# Designing a minibinder against a staphylococcal nuclease

A tryptophan sits in a loop at one side of this binding site, near a short stretch of strand and helices bearing both hydrophobic and charged side chains. The target is the putative pre-16S rRNA nuclease of Staphylococcus saprophyticus subsp. saprophyticus, and the binder is a helical protein of 71 residues.

Target: MLKHKIIGLDVGSKTVGIAISDLMGWTAQGLDTLRIDEENNELGIEALVKIIKRDNVGTVVIGLPKNMNNSIGFRGEASLQYKEQLQEALPSLEIIMWDERLSTMAAERSLLEADVSRQKRKKVIDKMAAVFILQGYLDSLQ

Starting binder: DKEFLKFFFIKDVDELISAMSSFLINKLGADPDIIQSLTDTAYDLKLDSIQVFFFFYFYYRRLKKLLKSLQ

The predicted pose of the binder on its target:
Amino acid sequence: MLKHKIIGLDVGSKTVGIAISDLMGWTAQGLDTLRIDEENNELGIEALVKIIKRDNVGTVVIGLPKNMNNSIGFRGEASLQYKEQLQEALPSLEIIMWDERLSTMAAERSLLEADVSRQKRKKVIDKMAAVFILQGYLDSLQ
Amino acid sequence: DKEFLKFFFIKDVDELISAMSSFLINKLGADPDIIQSLTDTAYDLKLDSIQVFFFFYFYYRRLKKLLKSLQ
Repeated sequence: MLKHKIIGLDVGSKTVGIAISDLMGWTAQGLDTLRIDEENNELGIEALVKIIKRDNVGTVVIGLPKNMNNSIGFRGEASLQYKEQLQEALPSLEIIMWDERLSTMAAERSLLEADVSRQKRKKVIDKMAAVFILQGYLDSLQ
Repeated sequence: DKEFLKFFFIKDVDELISAMSSFLINKLGADPDIIQSLTDTAYDLKLDSIQVFFFFYFYYRRLKKLLKSLQ
């Protein structure tokens, strides 16, 4: 059993997808999606801090998008900057960057086994990104 | 695994939860109280069919690993 709940984040320019763990640390489920404005530095940090305190969250896992050559591109830099702002707001929070490709590969494999079409697989992965990020992290703890 | 993955295509949330719950309890011996807790969570968060499927699928995966470790 986890001492604290864990949140997973899928940080985009217009939304932040939020997933949360159970106290057993077995499964992730979707919690909410924050609308943000990255261009104007309106990142939803205050709203996220309220959720973190309300649900007694001790760890936040942020998806880290990487280019195919394993380098960190513009979206990866934006996600790292999101981490820095969250850490500033909550200095004692444990924040983990999670390679987003790991969760995407696992999700893709399951959907292929279910015979889900390529177009549908992309829609599901995009919709469920925060859940798959968090679930990948939870699976690594076993 | 393929048997559980077929539930992905059930679009009605009530039917989906019923089918997955029955499978977990009757075939894998899942604790009905845990399944009820998952069910309550899914309705409280108003999860759609895709979200519900993966929520139960991850529990199924974990339960299978647990059962295999008891052999």

Every structure here is computed, and the effect of each swap is inferred from the modelled interface, not measured. Each mutant is built on the best design so far, called the current lead, and compared with it. Swap positions always belong to the binder.

## The two ends of the interface

What follows from L to Y at position 5 with R to S at position 62? L5, in the binder's first helix, touches the target's E113 and A114. R62, in the fourth, lies against target W26, forms a salt bridge with D139 and hydrogen-bonds to Q142.

Prediction: Predicted affinity decreases. Y5 meets S110 and A114, binder Y57 loses its hydrogen bond to S110, and S62 keeps only W26. Lost polar contacts at either end could be responsible.

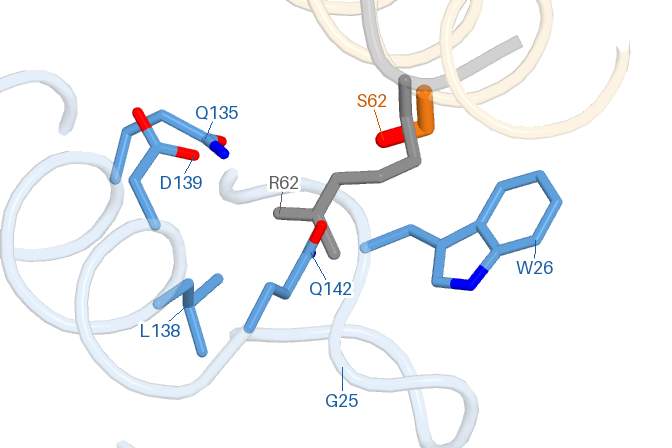
R to S at position 62 near target W26, D139 and Q142, with the old side chain gray, the new one orange and target residues blue. In every panel, a dashed line is a polar contact in that particular model; a bond that most other predictions lack is treated as absent in the text.

How about F to T at position 58 with R to Y at position 62? F58 rests against target T27, F132 and Q135, one helical turn from R62 and its salt bridge.

Prediction: The modelled interaction gets much weaker, and the binder has no reliable placement. Losing a ring and a positive charge together may be too much for this end of the helix.

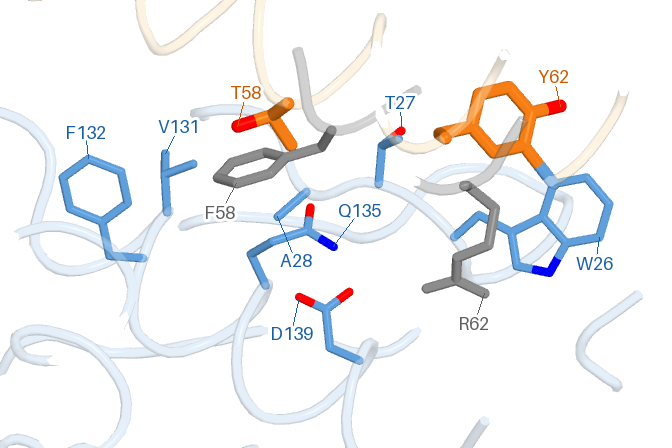
F to T at position 58 and R to Y at position 62, near target W26, F132, Q135 and D139.

## The target's helical face and neighboring strand

Can the binder take D to Y at position 48 and I to N at position 50? D48, in a loop, pairs with target K127, while I50 touches V124, K127 and M128.

Prediction: Predicted affinity falls steeply, leaving no trustworthy model of the complex. The swaps remove a complementary charge and a hydrophobic side chain together, so their shares are unknown.

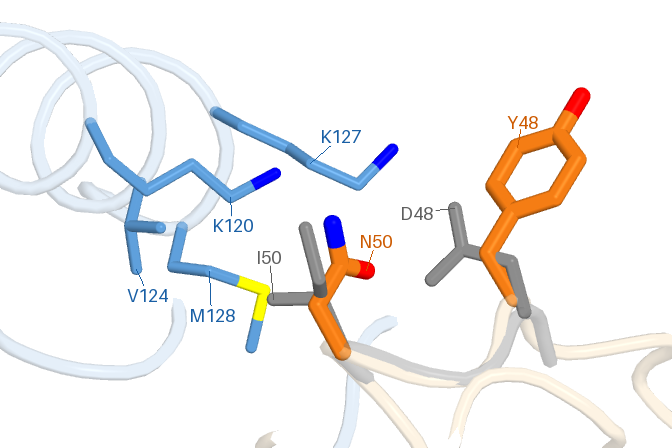
D to Y at position 48 and I to N at position 50, laid onto the earlier pose near target V124, K127 and M128.

What of F to Y at position 8 with R to V at position 62? F8 nestles among target L111, V116, K120 and V124, and R62 holds D139 and Q142.

Prediction: This mutant is predicted to bind far worse, with no dependable pose. Valine cannot make arginine's polar bonds and tyrosine brings a hydroxyl to a greasy patch, but this pair alone cannot separate the effects.

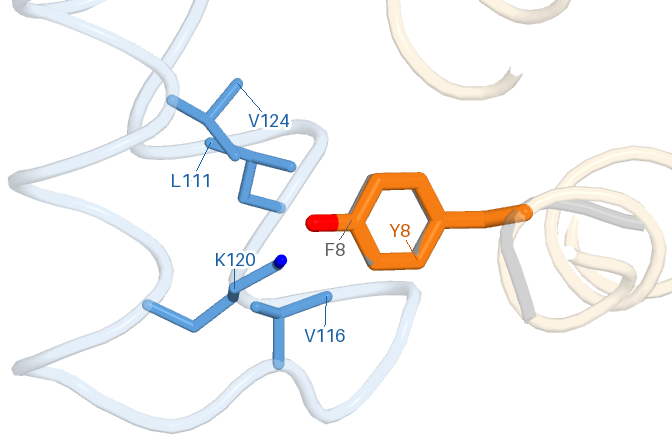
F to Y at position 8, laid onto the earlier pose near target L111, V116, K120 and V124.

What does F to Q at position 55 do alone? F55, in the fourth helix, lies against target T27 and Q29.

Prediction: Predicted affinity increases, and this mutant becomes the current lead. Q55 retains Q29, while binder I34 now reaches target W26, T41 reaches Q29 and F58 reaches V131. A slimmer, polar side chain may suit these polar neighbors and let the binder settle closer.

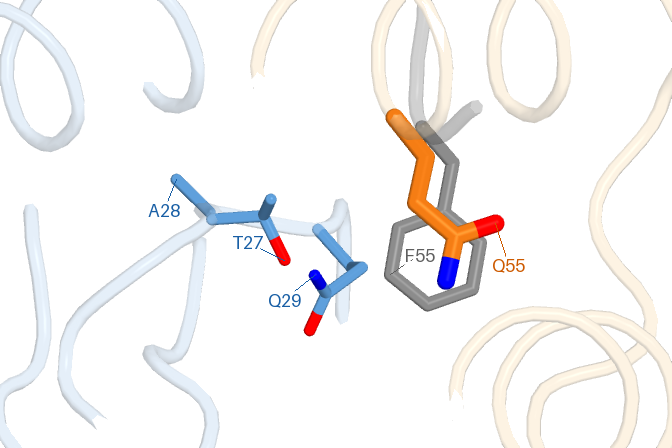
F to Q at position 55 beside target T27, A28 and Q29.

## Around the target's L111 and V116

Is there room for F to W at position 8, with Y to M at position 59? F8 contacts target L111, V116, K120 and V124, and Y59 touches W26.

Prediction: Predicted affinity is about unchanged, so the current lead stays. W8 keeps the same partners, M59 meets W26 and T27, and binder F9 loses V116. Both replacements seem able to supply the needed hydrophobic surface.

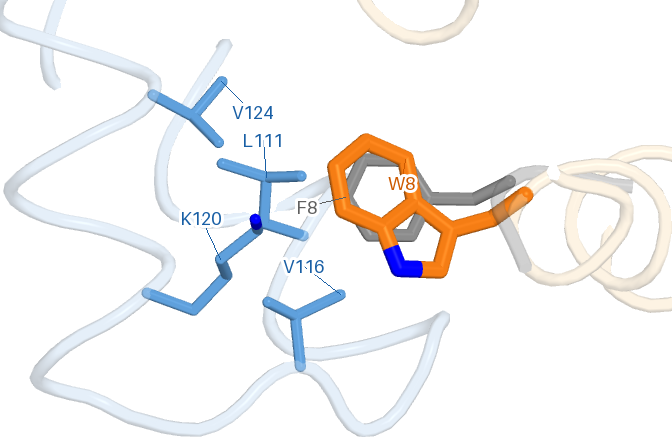
F to W at position 8 among target L111, V116, K120 and V124.

And F to L at position 8, alone? This replaces the ring in that same patch with a branched side chain.

Prediction: The swap is computed to be unfavorable. L8 only grazes target L111, A114 and V116. Leucine is hydrophobic, but apparently too small to span the patch as a ring does.

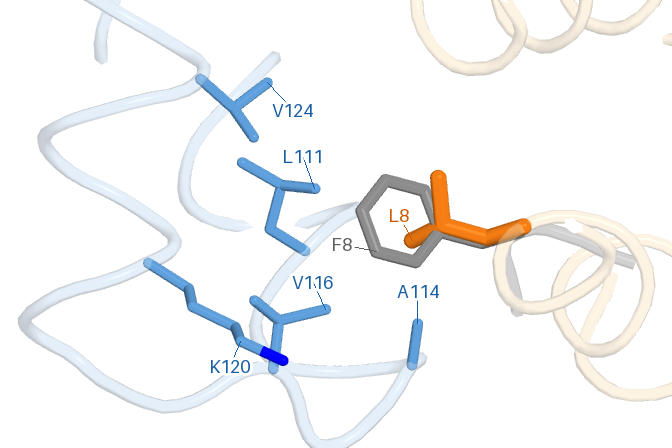
F to L at position 8 near target L111, A114, V116, K120 and V124.

What about F to Y at position 8, this time by itself? It adds a hydroxyl to the ring facing target L111, V116, K120 and V124.

Prediction: The modelled interaction holds roughly steady, and the swap is not kept. Y8 touches only L111 and V116, which seems sufficient. This points toward valine at position 62 in the earlier pair, although that mutant had a different parent.

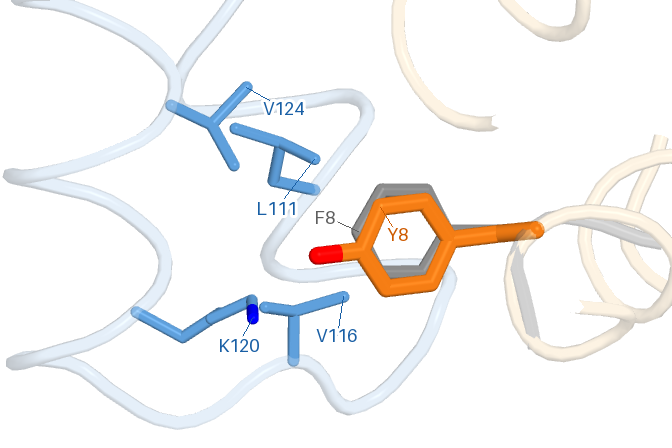
F to Y at position 8 near target L111, V116, K120 and V124.

How does L to D at position 5 fare with F to H at position 54? L5 touches target E113 and A114, while F54 sits centrally against L111, V124, M128 and F132.

Prediction: Predicted affinity drops sharply, and no convincing pose emerges. Aspartate may repel E113, and histidine is a polar ring for so hydrophobic a surface. Either could matter.

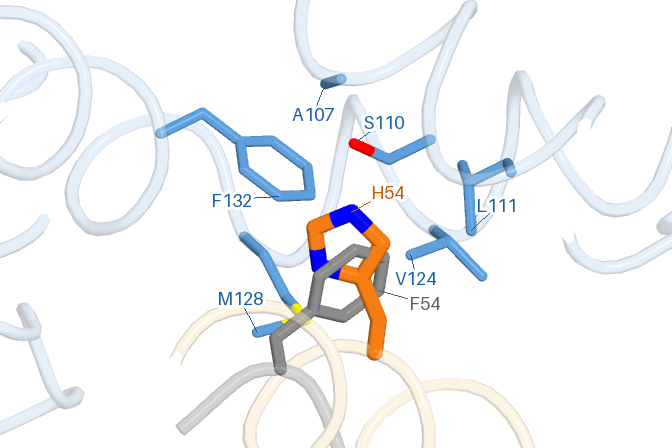
F to H at position 54 among target L111, V124, M128 and F132.

## The rim and the binder's scaffold

What happens with I to D at position 34 and Q to E at position 51? I34, in the third helix, touches target W26, and Q51 lies along K127 and M128.

Prediction: The modelled interaction gets stronger, and both swaps enter the current lead. D34 only brushes W26, while E51 keeps the same partners. Negative charge near K127 may help, though no new salt bridge appears and neither swap is tested alone.

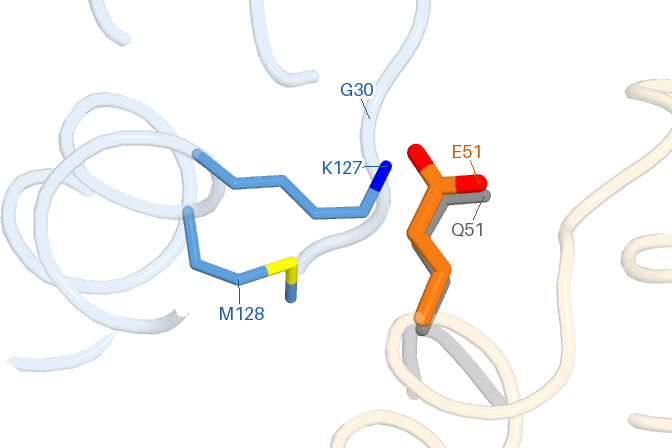
Q to E at position 51 near target G30, K127 and M128.

What comes of K to E at position 11 and L to I at position 24? Binder K11, in a loop, and L24, in the second helix, make no consistent contact with the target.

Prediction: Predicted affinity rises, giving a new current lead with both swaps. Neither new residue engages the target, so direct contacts do not explain the gain. Elsewhere, binder L63 and L66 reach W26, D1 no longer sits near the like charge of E113, and F58 loses V131, suggesting a small shift in fit.

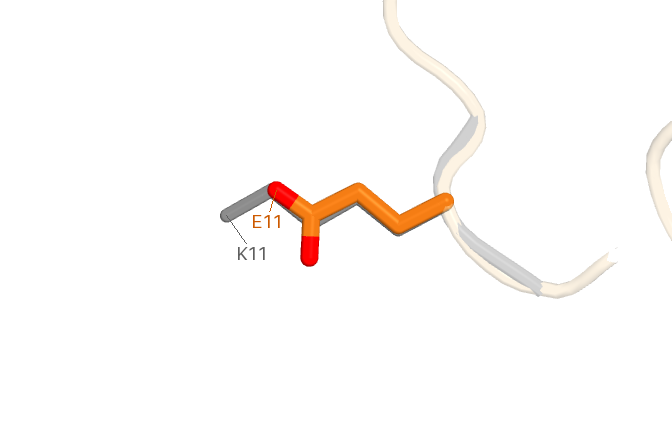
K to E at position 11, with no target residue close enough to draw.

## Hydrophobic contacts across the site

Where do F to L at position 9 and L to V at position 63 take the design? F9 touches target V116, and L63 touches W26.

Prediction: The mutant is predicted to bind worse. Neither smaller residue holds a steady contact, and binder F8 loses V124 while L66 loses W26. Trimming both edges probably loosens the fit.

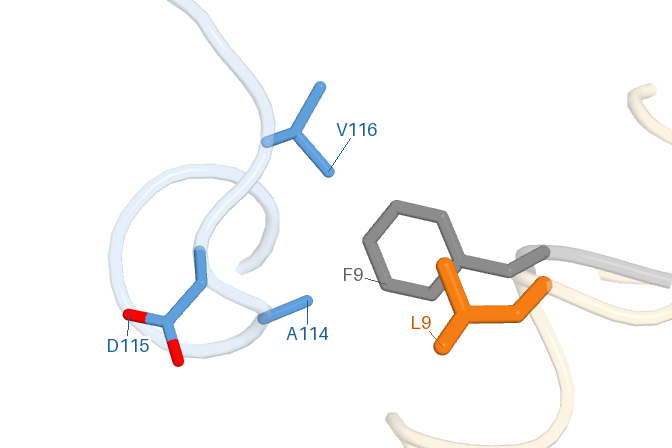
F to L at position 9 near target A114, D115 and V116.

How does F to Y at position 8 behave in this newer lead? F8 still meets target L111, V116, K120 and V124.

Prediction: Again predicted affinity is about level, and F8 stays. Y8 keeps L111 and V116, though binder F9 loses V116 and I50 loses K127. An aromatic ring here seems to matter more than which ring it is.

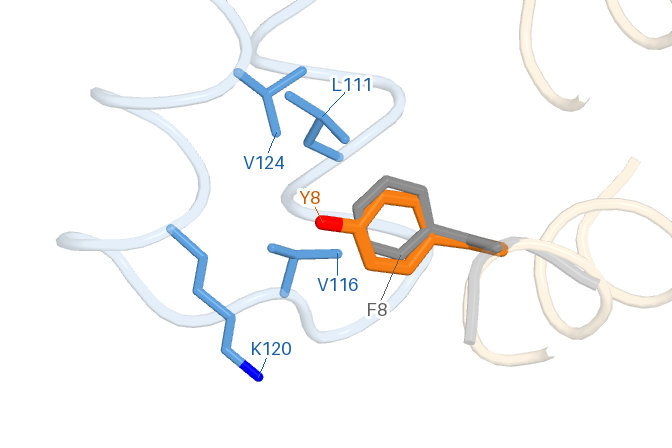
F to Y at position 8 beside target L111, V116, K120 and V124.

What about D to L at position 34 with L to Q at position 45? Both lie in the third helix, where D34 now skims target M24 and L45 rests on Q29.

Prediction: The pair is computed to be unfavorable. L34 finds no lasting partner, and Q45 merely grazes G30 and L31. The cost may come from losing Q29, from undoing the aspartate, or both.

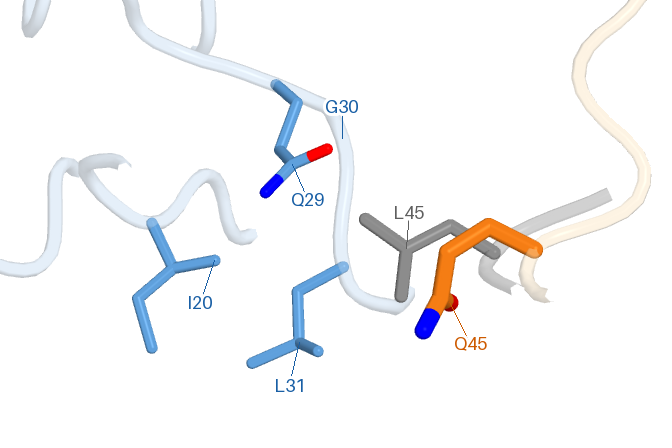
L to Q at position 45 near target I20, Q29, G30 and L31.

## Along the binder's fourth helix

What is the effect of F to I at position 54 with R to S at position 62? F54 spans target L111, V124, M128 and F132. R62 touches W26 and Q142, pairs with D139, and now hydrogen-bonds to the backbone of G25 and L138.

Prediction: Predicted affinity decreases greatly. I54 reaches only M128 and F132, and S62 keeps just W26, hydrogen-bonding to its backbone. Both side chains appear too short to bridge their sites.

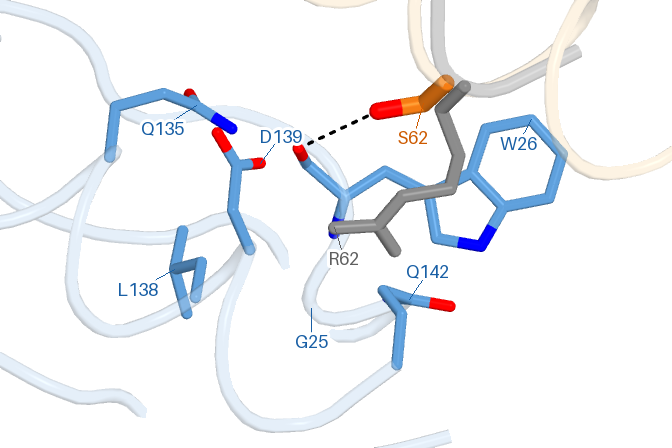
R to S at position 62 near target G25, W26, L138, D139 and Q142.

How do F to M at position 9 and I to D at position 50 compare? F9 touches target V116, and I50 lies against V124, K127 and M128.

Prediction: The modelled interaction stays about as strong, and the lead is retained. M9 only brushes A114, and binder F8 and F54 lose V124, but D50 forms salt bridges with K120 and K127. These may offset the lost packing, an option the earlier, neutral asparagine lacked.

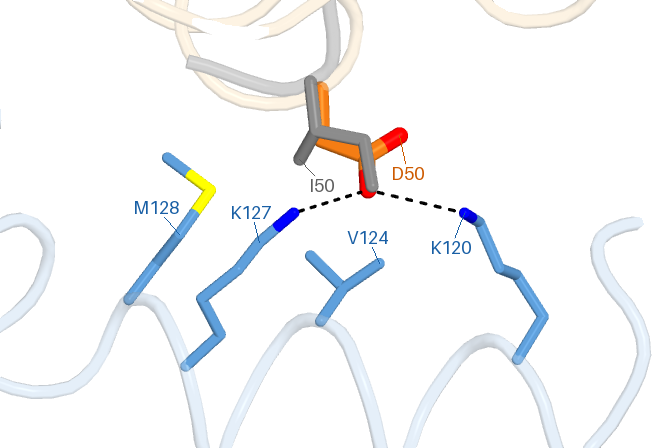
I to D at position 50 near target K120, V124, K127 and M128.

What does F to H at position 58 do alone? F58 contacts target T27, F132 and Q135.

Prediction: Predicted affinity hardly moves, so F58 remains. H58 gives up T27 but keeps F132 and Q135, adding a hydrogen bond to Q135. This partly polar spot seems to accept either ring.

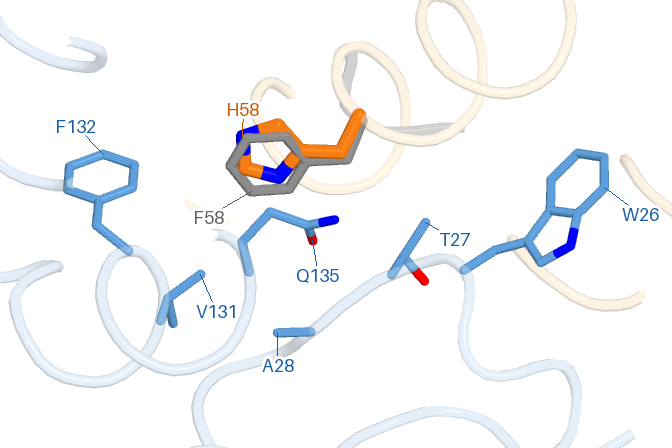
F to H at position 58 near target T27, F132 and Q135.

And L to N at position 5 with R to N at position 62? L5 touches target E113 and A114, while R62 links W26, D139, Q142 and the nearby backbone.

Prediction: The modelled interaction gets weaker. N5 hydrogen-bonds to E113 and keeps A114, while N62 retains only W26, bonding to its backbone. Binder R61 takes up a salt bridge with D139, but the new contacts apparently cannot make up for those lost.

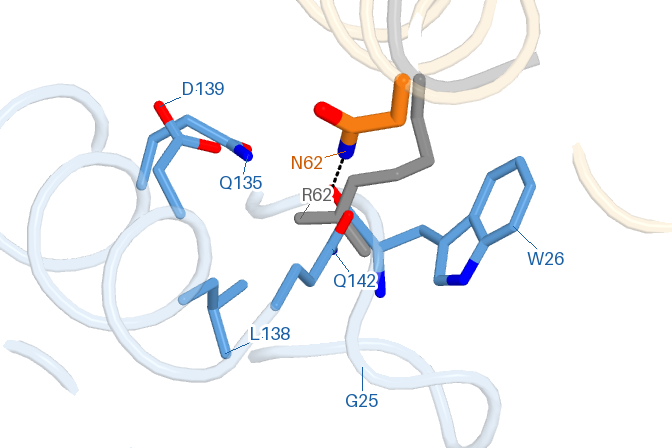
R to N at position 62 near target G25, W26, L138, D139 and Q142.

## What the target asks of a binder

The best design carries F to Q at position 55, I to D at 34, Q to E at 51, K to E at 11 and L to I at 24. It is predicted to bind far better than the start, with a confidently modelled interface.

Final binder: DKEFLKFFFIEDVDELISAMSSFIINKLGADPDDIQSLTDTAYDLKLDSIEVFFQFYFYYRRLKKLLKSLQ

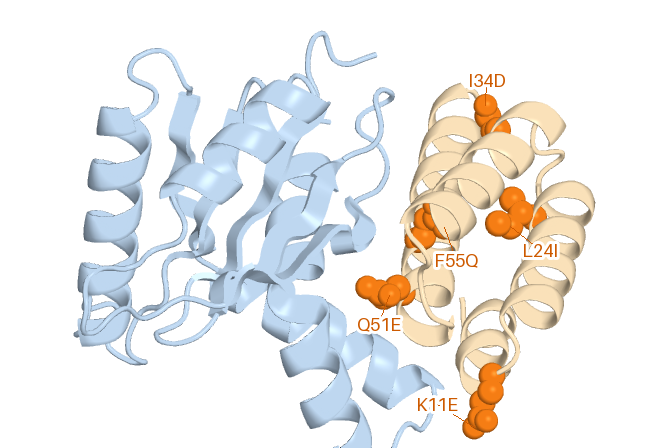
The final complex, with the target pale blue, the binder pale orange and side chains that differ from the start as orange spheres.

The predictions favor aromatic rings on the target's hydrophobic face: F, Y or W at binder position 8, avoiding leucine, and phenylalanine at 54 against L111, V124, M128 and F132. Position 58 accepts F or H. At 55, glutamine is preferred to phenylalanine.

They also favor arginine at 62, reaching D139 and the surrounding backbone, with hydrophobic side chains at 59, 63 and 66 around target W26. Near target K127, acidic residues fit at 48 and 51, and position 50 can take isoleucine or, apparently, aspartate.

Avoid shortening the side chain at 54 or replacing the arginine at 62, and be wary of disturbing L5, L45, D48 or L63. Every mutant altering these lowered predicted affinity, though always with a second swap present, so the case for each remains an inference.